Edits to a minibinder for a Bacteroidota TonB C-terminal domain-containing protein

Target sequence: MKYLKLILIFLCISSCDYFDKKKVYPEDIINEELKTFNWSEVDEYPNFSSCSSASTKIERKQCFQNTITKHITTYLNKKVVVVTETINDTILIKFLISETGAISIQQIQSDSLTKAQVPNINKLLENSLNDLPKILPAIKRGQEVKTEFKLPVVVKVN

Starting binder sequence: PPPLKKLKKEITKKVEEEDEDGKKILTLIIRVYEDEDGKYEVYHTILYDEDGNIIFEMYIYMEFLN

Predicted starting complex, target first:
Amino acid sequence: MKYLKLILIFLCISSCDYFDKKKVYPEDIINEELKTFNWSEVDEYPNFSSCSSASTKIERKQCFQNTITKHITTYLNKKVVVVTETINDTILIKFLISETGAISIQQIQSDSLTKAQVPNINKLLENSLNDLPKILPAIKRGQEVKTEFKLPVVVKVN
Amino acid sequence: PPPLKKLKKEITKKVEEEDEDGKKILTLIIRVYEDEDGKYEVYHTILYDEDGNIIFEMYIYMEFLN
């Protein structure tokens, strides 16, 4: 009967260690599955033809980001904003690029003071997208897909 | 937590303009950052009056949403 005593001792020891090692939080499981599927990654980000000379997917993404940001900044730098009260705001703009490469503004979040001081802010931001070169849409598994990006614009006017 | 962003390069351009209110200096600072997704640029615009006061300040950068 000495093997029966060894089996009982073994089961007790395994139970304690097993429970401590097996605590897994739901966030950890979800993050592992997202990592495995890589479902948020596209084969190609939105792109301009002027960026095609970049040799890597990441360099083309950077070129796209920088081209858009430069275009909008250049437009906004030419626009004079006159205010009656000091503004200090972060305007959060969400853009959509469609499956056809059409860019549009989905959302503009700004403080109520900013909206009051710059009542044409929506039109100003829409016009900042004028004269952009043609956008090549993102590609995922051989399909053109929608993408979204956000553009925080931090504005201080005295 | 989002990855740490490292400043790689900074470029400053200044343009002097004059209007009926006096001389103004438009300063554009382009900062190049790098993260795990690559390099991106932040555009920082500062407009100064002739006394050196900041009239207007803006900075813009883009982040992709998935």

The structures here are computer models, so every effect on binding is a prediction rather than a measurement.

Trial 1. Thr45Ser/Ile54Glu/Ile55Leu/Met62Ala. Binder Thr45 hydrogen-bonds to target Asn77, Ile54 and Ile55 make backbone bonds to target Asn158, and Met62 lies against target Phe64, Gln65, Ile68, Phe149 and Leu151. If tested, this set should come out far ahead of the starting binder, and it becomes the parent sequence, the best design so far. The bonds to Asn77 and Asn158 persist, and Ala62 adds a backbone bond to Gln65. Binder Leu28, Lys39 and Tyr40 now reach target Asn77, Gln62 and Gln65, respectively. A smaller residue at 62 may let the binder sit closer, though no edit is isolated.

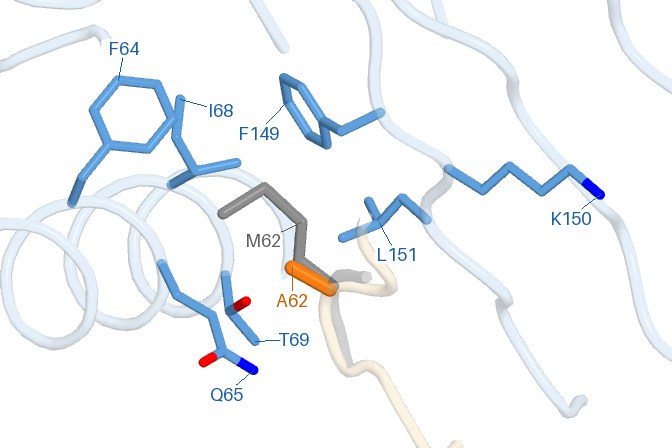
Met62Ala near target Phe64, Gln65, Phe149 and Leu151, with the old side chain gray, the new one orange and target residues blue. The close-ups each come from a single predicted structure, whose polar contacts are dashed; the text counts only contacts that most of the models share.

Trial 2. Pro1Asp/Glu41Asn/Leu55Glu/Ala62Phe. Binder Pro1 grazes target Val154, while Glu41, Leu55 and Ala62 make backbone bonds to target Asn66, Asn158 and Gln65, respectively. Against the parent sequence, these edits are predicted to leave a far poorer binder. No reliable complex emerges. A phenyl ring may crowd Gln65, but the other edits could also be responsible.

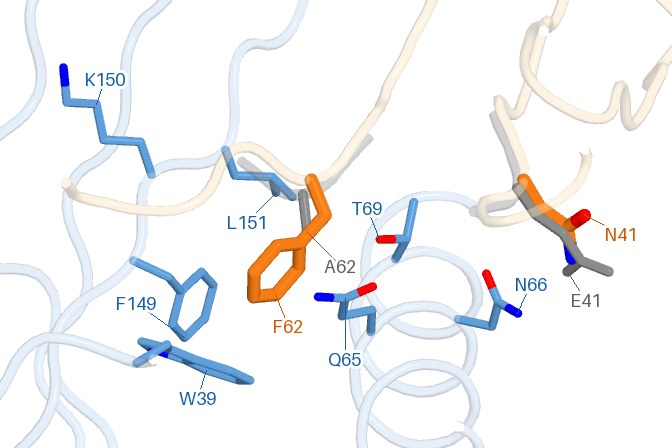
Ala62Phe and Glu41Asn near target Gln65, Asn66 and Phe149.

Trial 3. Glu17Asp/Leu28Lys/Glu57Asn/Glu63Ser. Binder Glu17 brushes target Val80, Leu28 rests on target Asn77, and Glu57 and Glu63 pair their backbones with target Lys156 and Lys150. The predicted entry is a large regression from the parent sequence. The binder's placement becomes uncertain. Removing acidic side chains opposite target lysines plausibly contributes.

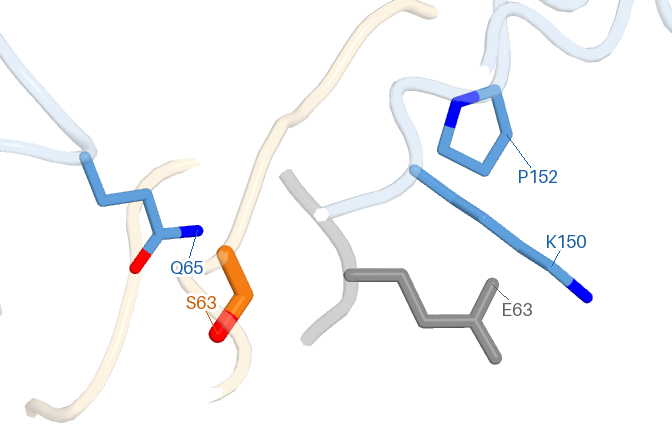
Glu63Ser, laid onto the parent's pose, near target Gln65, Lys150 and Pro152.

Trial 4. Ala62Ser/Glu63Gln/Phe64Trp/Asn66Tyr. At the binder's C-terminal end, Ala62 bonds to target Gln65, Glu63 pairs with target Lys150, Phe64 contacts target Lys61, Gln65 and Phe149, and Asn66 skims target Ser40. If tested, the variant should fall far behind the parent sequence. It has no dependable binding position. Added bulk and lost charge are both possible causes.

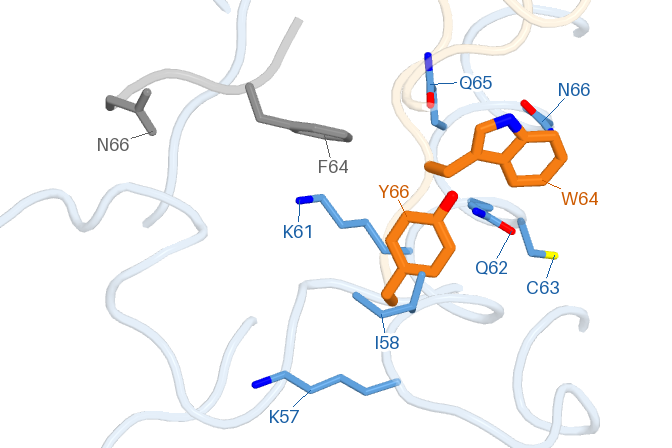
Phe64Trp and Asn66Tyr, laid onto the parent's pose, near target Lys61, Gln62 and Gln65.

Trial 5. Tyr61Met/Ala62Gly. On the binder's fourth strand, Tyr61 covers target Pro152 and Ala62 meets target Gln65. Relative to the parent sequence, the pair is predicted to make a much poorer binder. The model cannot place it with confidence. Aromatic rings stack well on proline and glycine tends to loosen strands, so either edit could hurt.

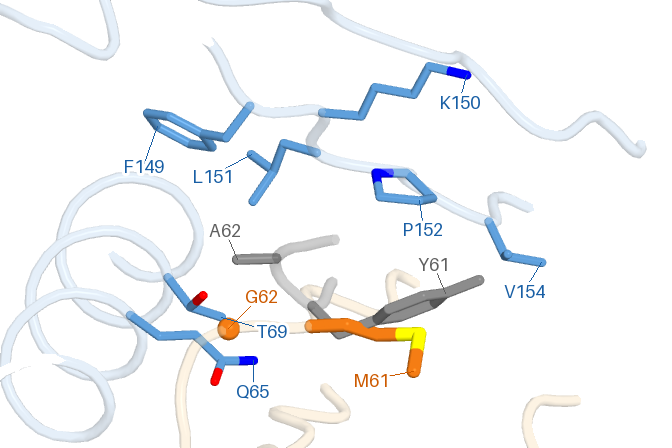
Tyr61Met and Ala62Gly, laid onto the parent's pose, near target Gln65 and Pro152.

Trial 6. Lys39Glu. Binder Lys39 sits in a loop and makes a backbone hydrogen bond to target Gln62. The computed entry is a regression from the parent sequence. Glu39 only grazes Gln62. Binder Leu26 replaces Leu28 against target Asn77, and target Gln65 loses its contact with Tyr40 and its bond to Ala62. This suggests a shift in seating rather than a simple charge effect.

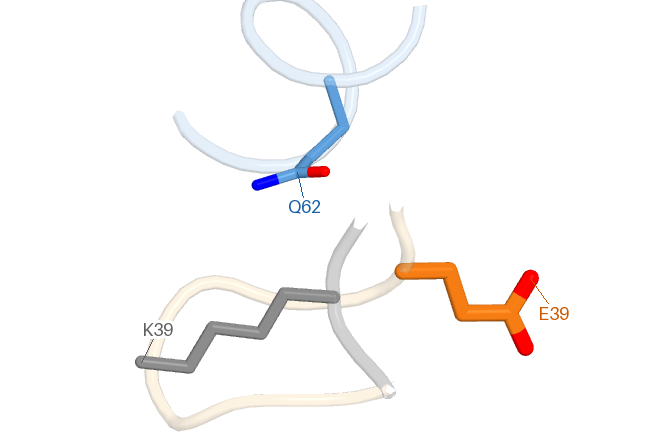
Lys39Glu beside target Gln62.

Trial 7. Leu28Ala/Leu55Phe/Ile60Thr/Phe64Tyr. Binder Leu28 touches target Asn77, Leu55 pairs with target Asn158, Ile60 nestles among target Thr69, Thr73, Leu151 and Val153, and Phe64 meets target Lys61, Gln65 and Phe149. If tested, this set should trail the parent sequence by a wide margin. No trustworthy pose is found. New hydroxyls at 60 and 64 may suit these partly nonpolar sites poorly, although neither is examined alone.

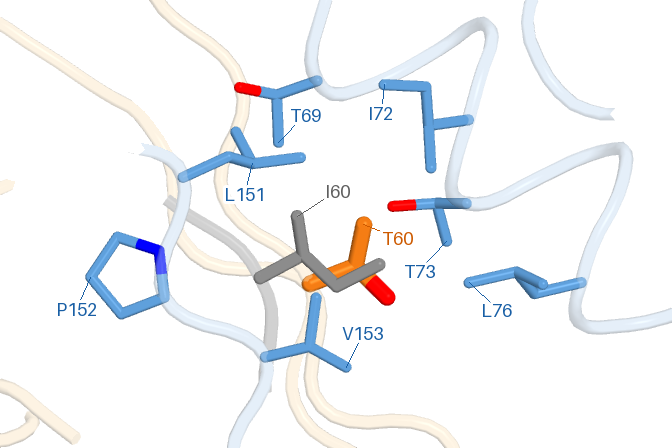
Ile60Thr, laid onto the parent's pose, among target Thr69, Thr73, Leu151 and Val153.

Trial 8. Tyr59Phe/Ala62Ile/Glu63Ile/Leu65Pro. Binder Tyr59 and Glu63 pair with target Val154 and Lys150, Ala62 bonds to target Gln65, and Leu65 lies against target Lys94, Glu148, Phe149 and Lys150. Against the parent sequence, the predicted result is a far poorer binder. The complex is left unresolved. Proline could distort the end of the paired strand, and either isoleucine could also be unfavorable.

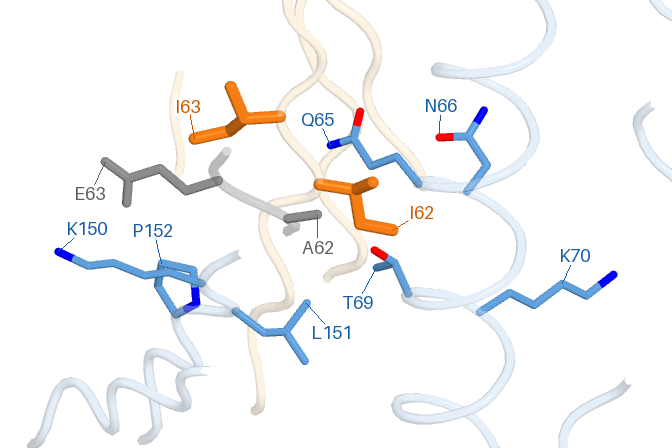
Ala62Ile and Glu63Ile, laid onto the parent's pose, near target Gln65, Lys150 and Leu151.

Trial 9. Ser45Thr/Leu55His. Binder Ser45 hydrogen-bonds to target Asn77, and Leu55 pairs its backbone with target Asn158. The entry is a large predicted step back from the parent sequence. Both bonds survive, Thr45 adds packing on Asn77, and His55 bonds to the backbones of target Val81 and Asn158. However, binder Leu28 leaves Asn77, and the bonds from Lys39 to target Gln62 and Ala62 to target Gln65 disappear. The local gains may come at the expense of the overall fit.

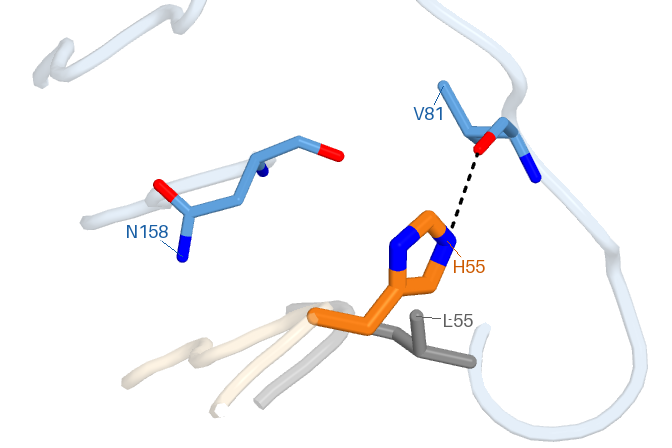
Leu55His beside target Val81 and Asn158.

Trial 10. Glu63Ile. Binder Glu63 lies alongside target Lys150, with their backbones hydrogen-bonded. If tested, the edit should come out far behind the parent sequence. It is enough by itself to make the pose unreliable. Isoleucine generally suits strands, so the likelier loss is the negative charge beside Lys150. That reading also fits the serine and glutamine variants in trials 3 and 4.

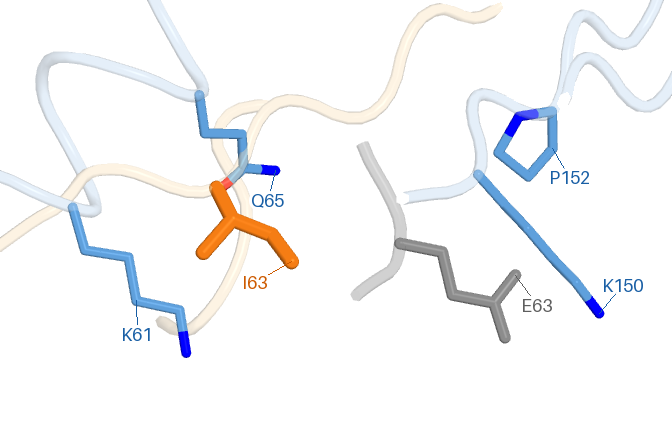
Glu63Ile, laid onto the parent's pose, near target Lys150 and Pro152.

Trial 11. Glu17Ile. Binder Glu17, on the first strand, has only a glancing contact with target Val80. Compared with the parent sequence, the edit is predicted to give a poorer binder. Ile17 gets no better purchase on Val80, and binder Ala62 loses its bond to target Gln65. The local contacts do not explain that distant change.

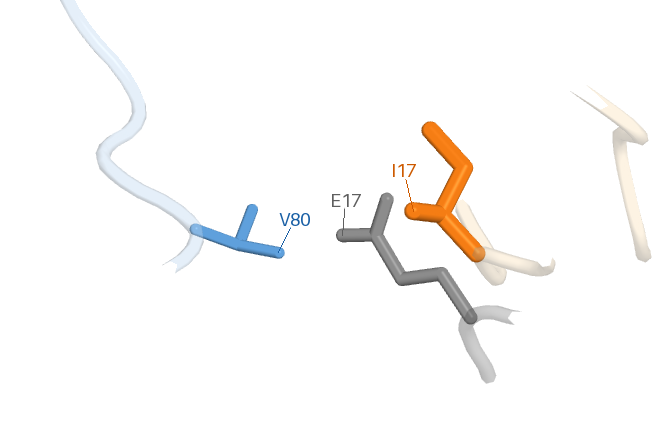
Glu17Ile beside target Val80.

Trial 12. Glu17Ile/Leu28Lys/Tyr43Gln/Phe64Asp. Binder Glu17 and Leu28 touch target Val80 and Asn77. Tyr43 lies along the target helix at Thr69, Lys70 and Thr73, and Phe64 meets target Lys61, Gln65 and Phe149. The modelled entry is a large regression from the parent sequence. The binder adopts a different pose: Lys28 forms a salt bridge with target Glu41, Gln43 contacts target Trp39, Glu41 and Lys140, and Ile17 and Asp64 find no stable partner. Losing the aromatic rings may remove the anchors of the original pose.

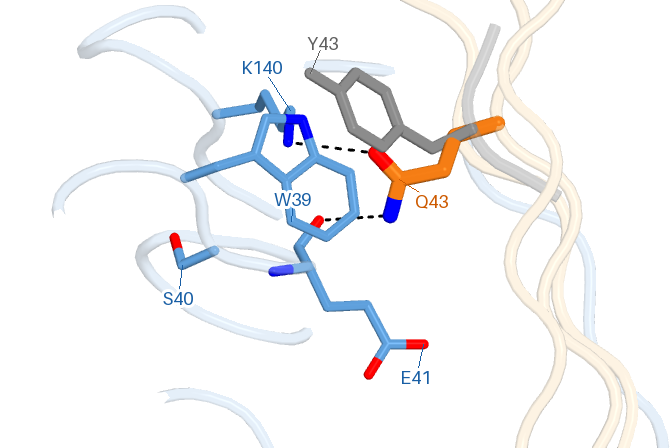
Tyr43Gln, with the old binder laid onto the new pose, near target Trp39, Glu41 and Lys140.

Trial 13. Lys8Leu. Binder Lys8, on the first strand, has no lasting contact with the target. If tested, the edit should come out far ahead of the parent sequence, and it is carried forward. Leu8 also stays clear of the target, so its contacts do not explain the gain. It might stabilize the binder's own sheet.

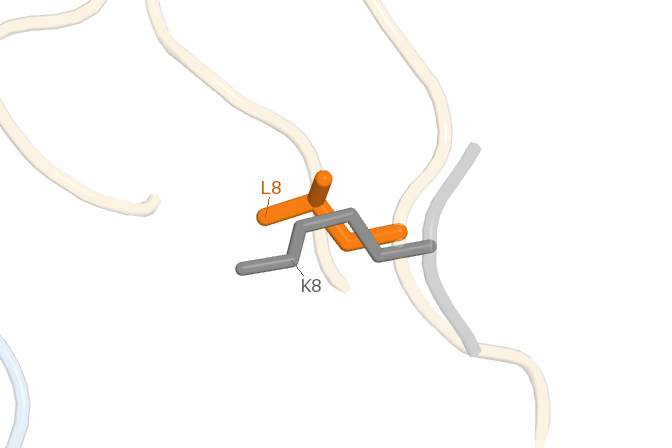
Lys8Leu, with no target residue close enough to draw.

Trial 14. Ile30Leu/Ser45Ala/Ala62Ile/Leu65Asp. Binder Ile30 brushes target Asn77 and Ser45 bonds to it. Ala62 meets target Gln65 and Phe149, while Leu65 bonds to the backbone of target Glu148 and rests on Lys94, Phe149 and Lys150. Against the new parent sequence, this set is predicted to leave a far poorer binder. No convincing complex forms. The lost hydroxyl at 45, branching at 62 and an acid near Glu148 are all possible causes.

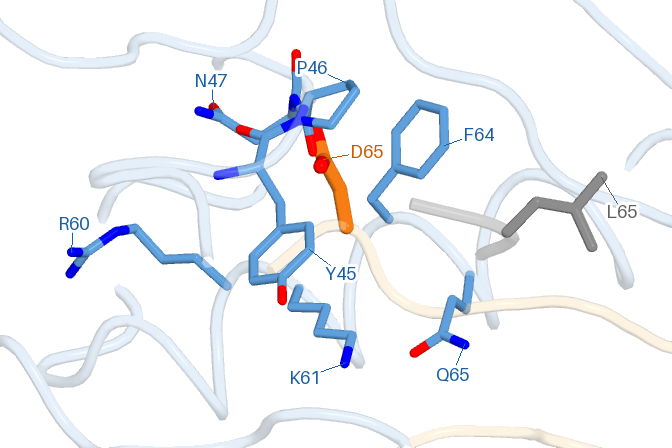
Leu65Asp, laid onto the parent's pose, near target Tyr45, Pro46, Arg60 and Lys61.

Trial 15. Leu65Ile. Binder Leu65, just past the fourth strand, contacts target Lys94, Glu148, Phe149 and Lys150. The predicted entry is a large regression from the parent sequence. Ile65 keeps the same partners and the backbone bond to Glu148. Yet binder Ala62 loses its bond to target Gln65, and Leu26 replaces Leu28 at target Asn77. Branching close to the backbone may nudge the binder out of position.

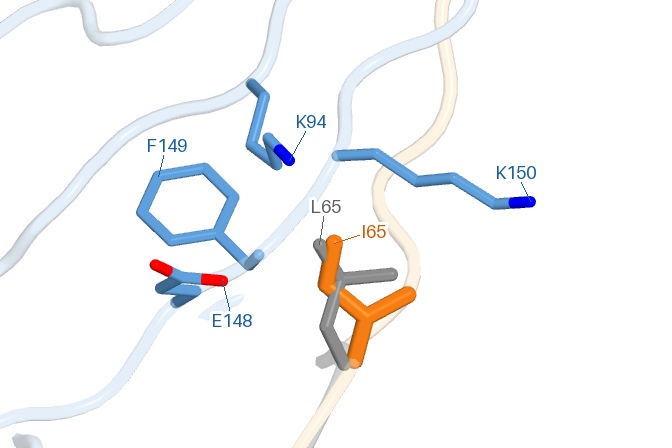
Leu65Ile against target Lys94, Glu148, Phe149 and Lys150.

Trial 16. Lys23Glu/Lys39Glu. Binder Lys23, on the second strand, makes no stable target contact, and Lys39 bonds through its backbone to target Gln62. If tested, the pair should come out ahead of the parent sequence, and both edits are kept. Glu23 remains out of contact, while Glu39 now preserves the Gln62 bond. Extra negative charge may suit the lysine-rich site. However, Lys39Glu alone is unfavorable in trial 6, so the gain may depend on Glu23, Leu8 or both.

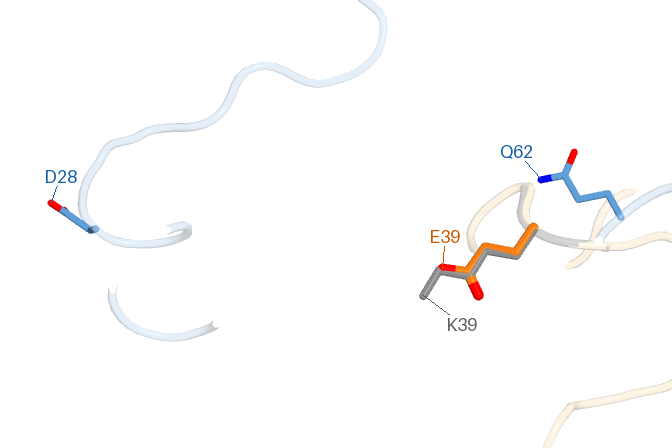
Lys39Glu near target Asp28 and Gln62.

Trial 17. Phe56Leu/Leu65Ile. Binder Phe56 rests against target Asn77 and Val157, and Leu65 against target Lys94, Glu148, Phe149 and Lys150. Relative to the updated parent sequence, the pair is predicted to make a much poorer binder. Its position on the target is uncertain. Leu65Ile is already costly alone in trial 15, and losing the ring at 56 may add to that.

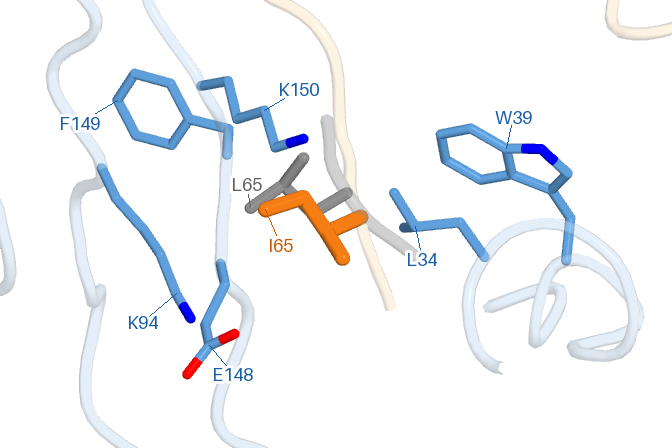
Leu65Ile near target Lys94, Glu148, Phe149 and Lys150.

Trial 18. Tyr43Trp. Binder Tyr43, on the third strand, lies across target Thr69, Lys70 and Thr73. The computed entry is a large regression from the parent sequence. Trp43 keeps those partners, but binder Met58 shifts from target Thr73 to Val153, Tyr40 leaves target Gln65, and Leu26 replaces Leu28 at target Asn77. Binder Asp37 gains a backbone bond to target Gln62. The larger ring probably alters how the sheet sits on the helix.

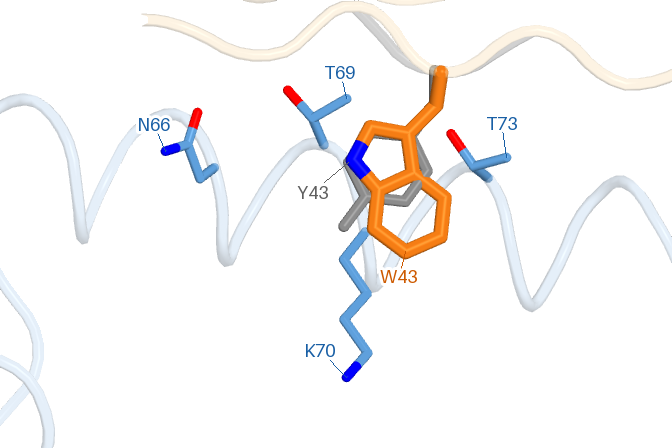
Tyr43Trp against target Thr69, Lys70 and Thr73.

The best design comes from trial 16 and carries Lys8Leu/Lys23Glu/Lys39Glu/Thr45Ser/Ile54Glu/Ile55Leu/Met62Ala. It is predicted to bind far better than the starting binder, with a confidently modelled interface.

Final binder sequence: PPPLKKLLKEITKKVEEEDEDGEKILTLIIRVYEDEDGEYEVYHSILYDEDGNELFEMYIYAEFLN

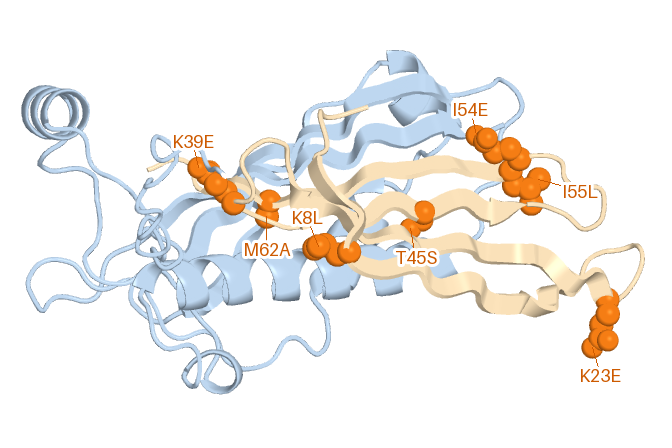
The final complex, with the target pale blue, the binder pale orange and side chains that differ from the start as orange spheres.

The predictions favor a binder that extends the target's sheet, pairing binder residues 55, 57, 59, 63 and 65 with target Asn158, Lys156, Val154, Lys150 and Glu148. Binder Phe56, Met58, Ile60 and Phe64 supply nonpolar packing between the target's strand and helix, while Tyr61 covers target Pro152. Single edits give the firmest preferences on the binder: glutamate at 63, which forms a salt bridge with target Lys150 in the final model, tyrosine over tryptophan at 43, and leucine over isoleucine at 65. Combined edits suggest, less firmly, alanine at 62 beside target Gln65 and a small hydroxyl side chain at 45 for target Asn77. Away from the interface, leucine is favored over lysine at binder position 8.

The predictions disfavor removing the acid at 63, enlarging the ring at 43 and, more tentatively, putting polar residues at 60 or 64. They also weigh against edits that keep their local contacts but loosen the binder's hold on target Gln65 or draw binder Leu28 away from target Asn77.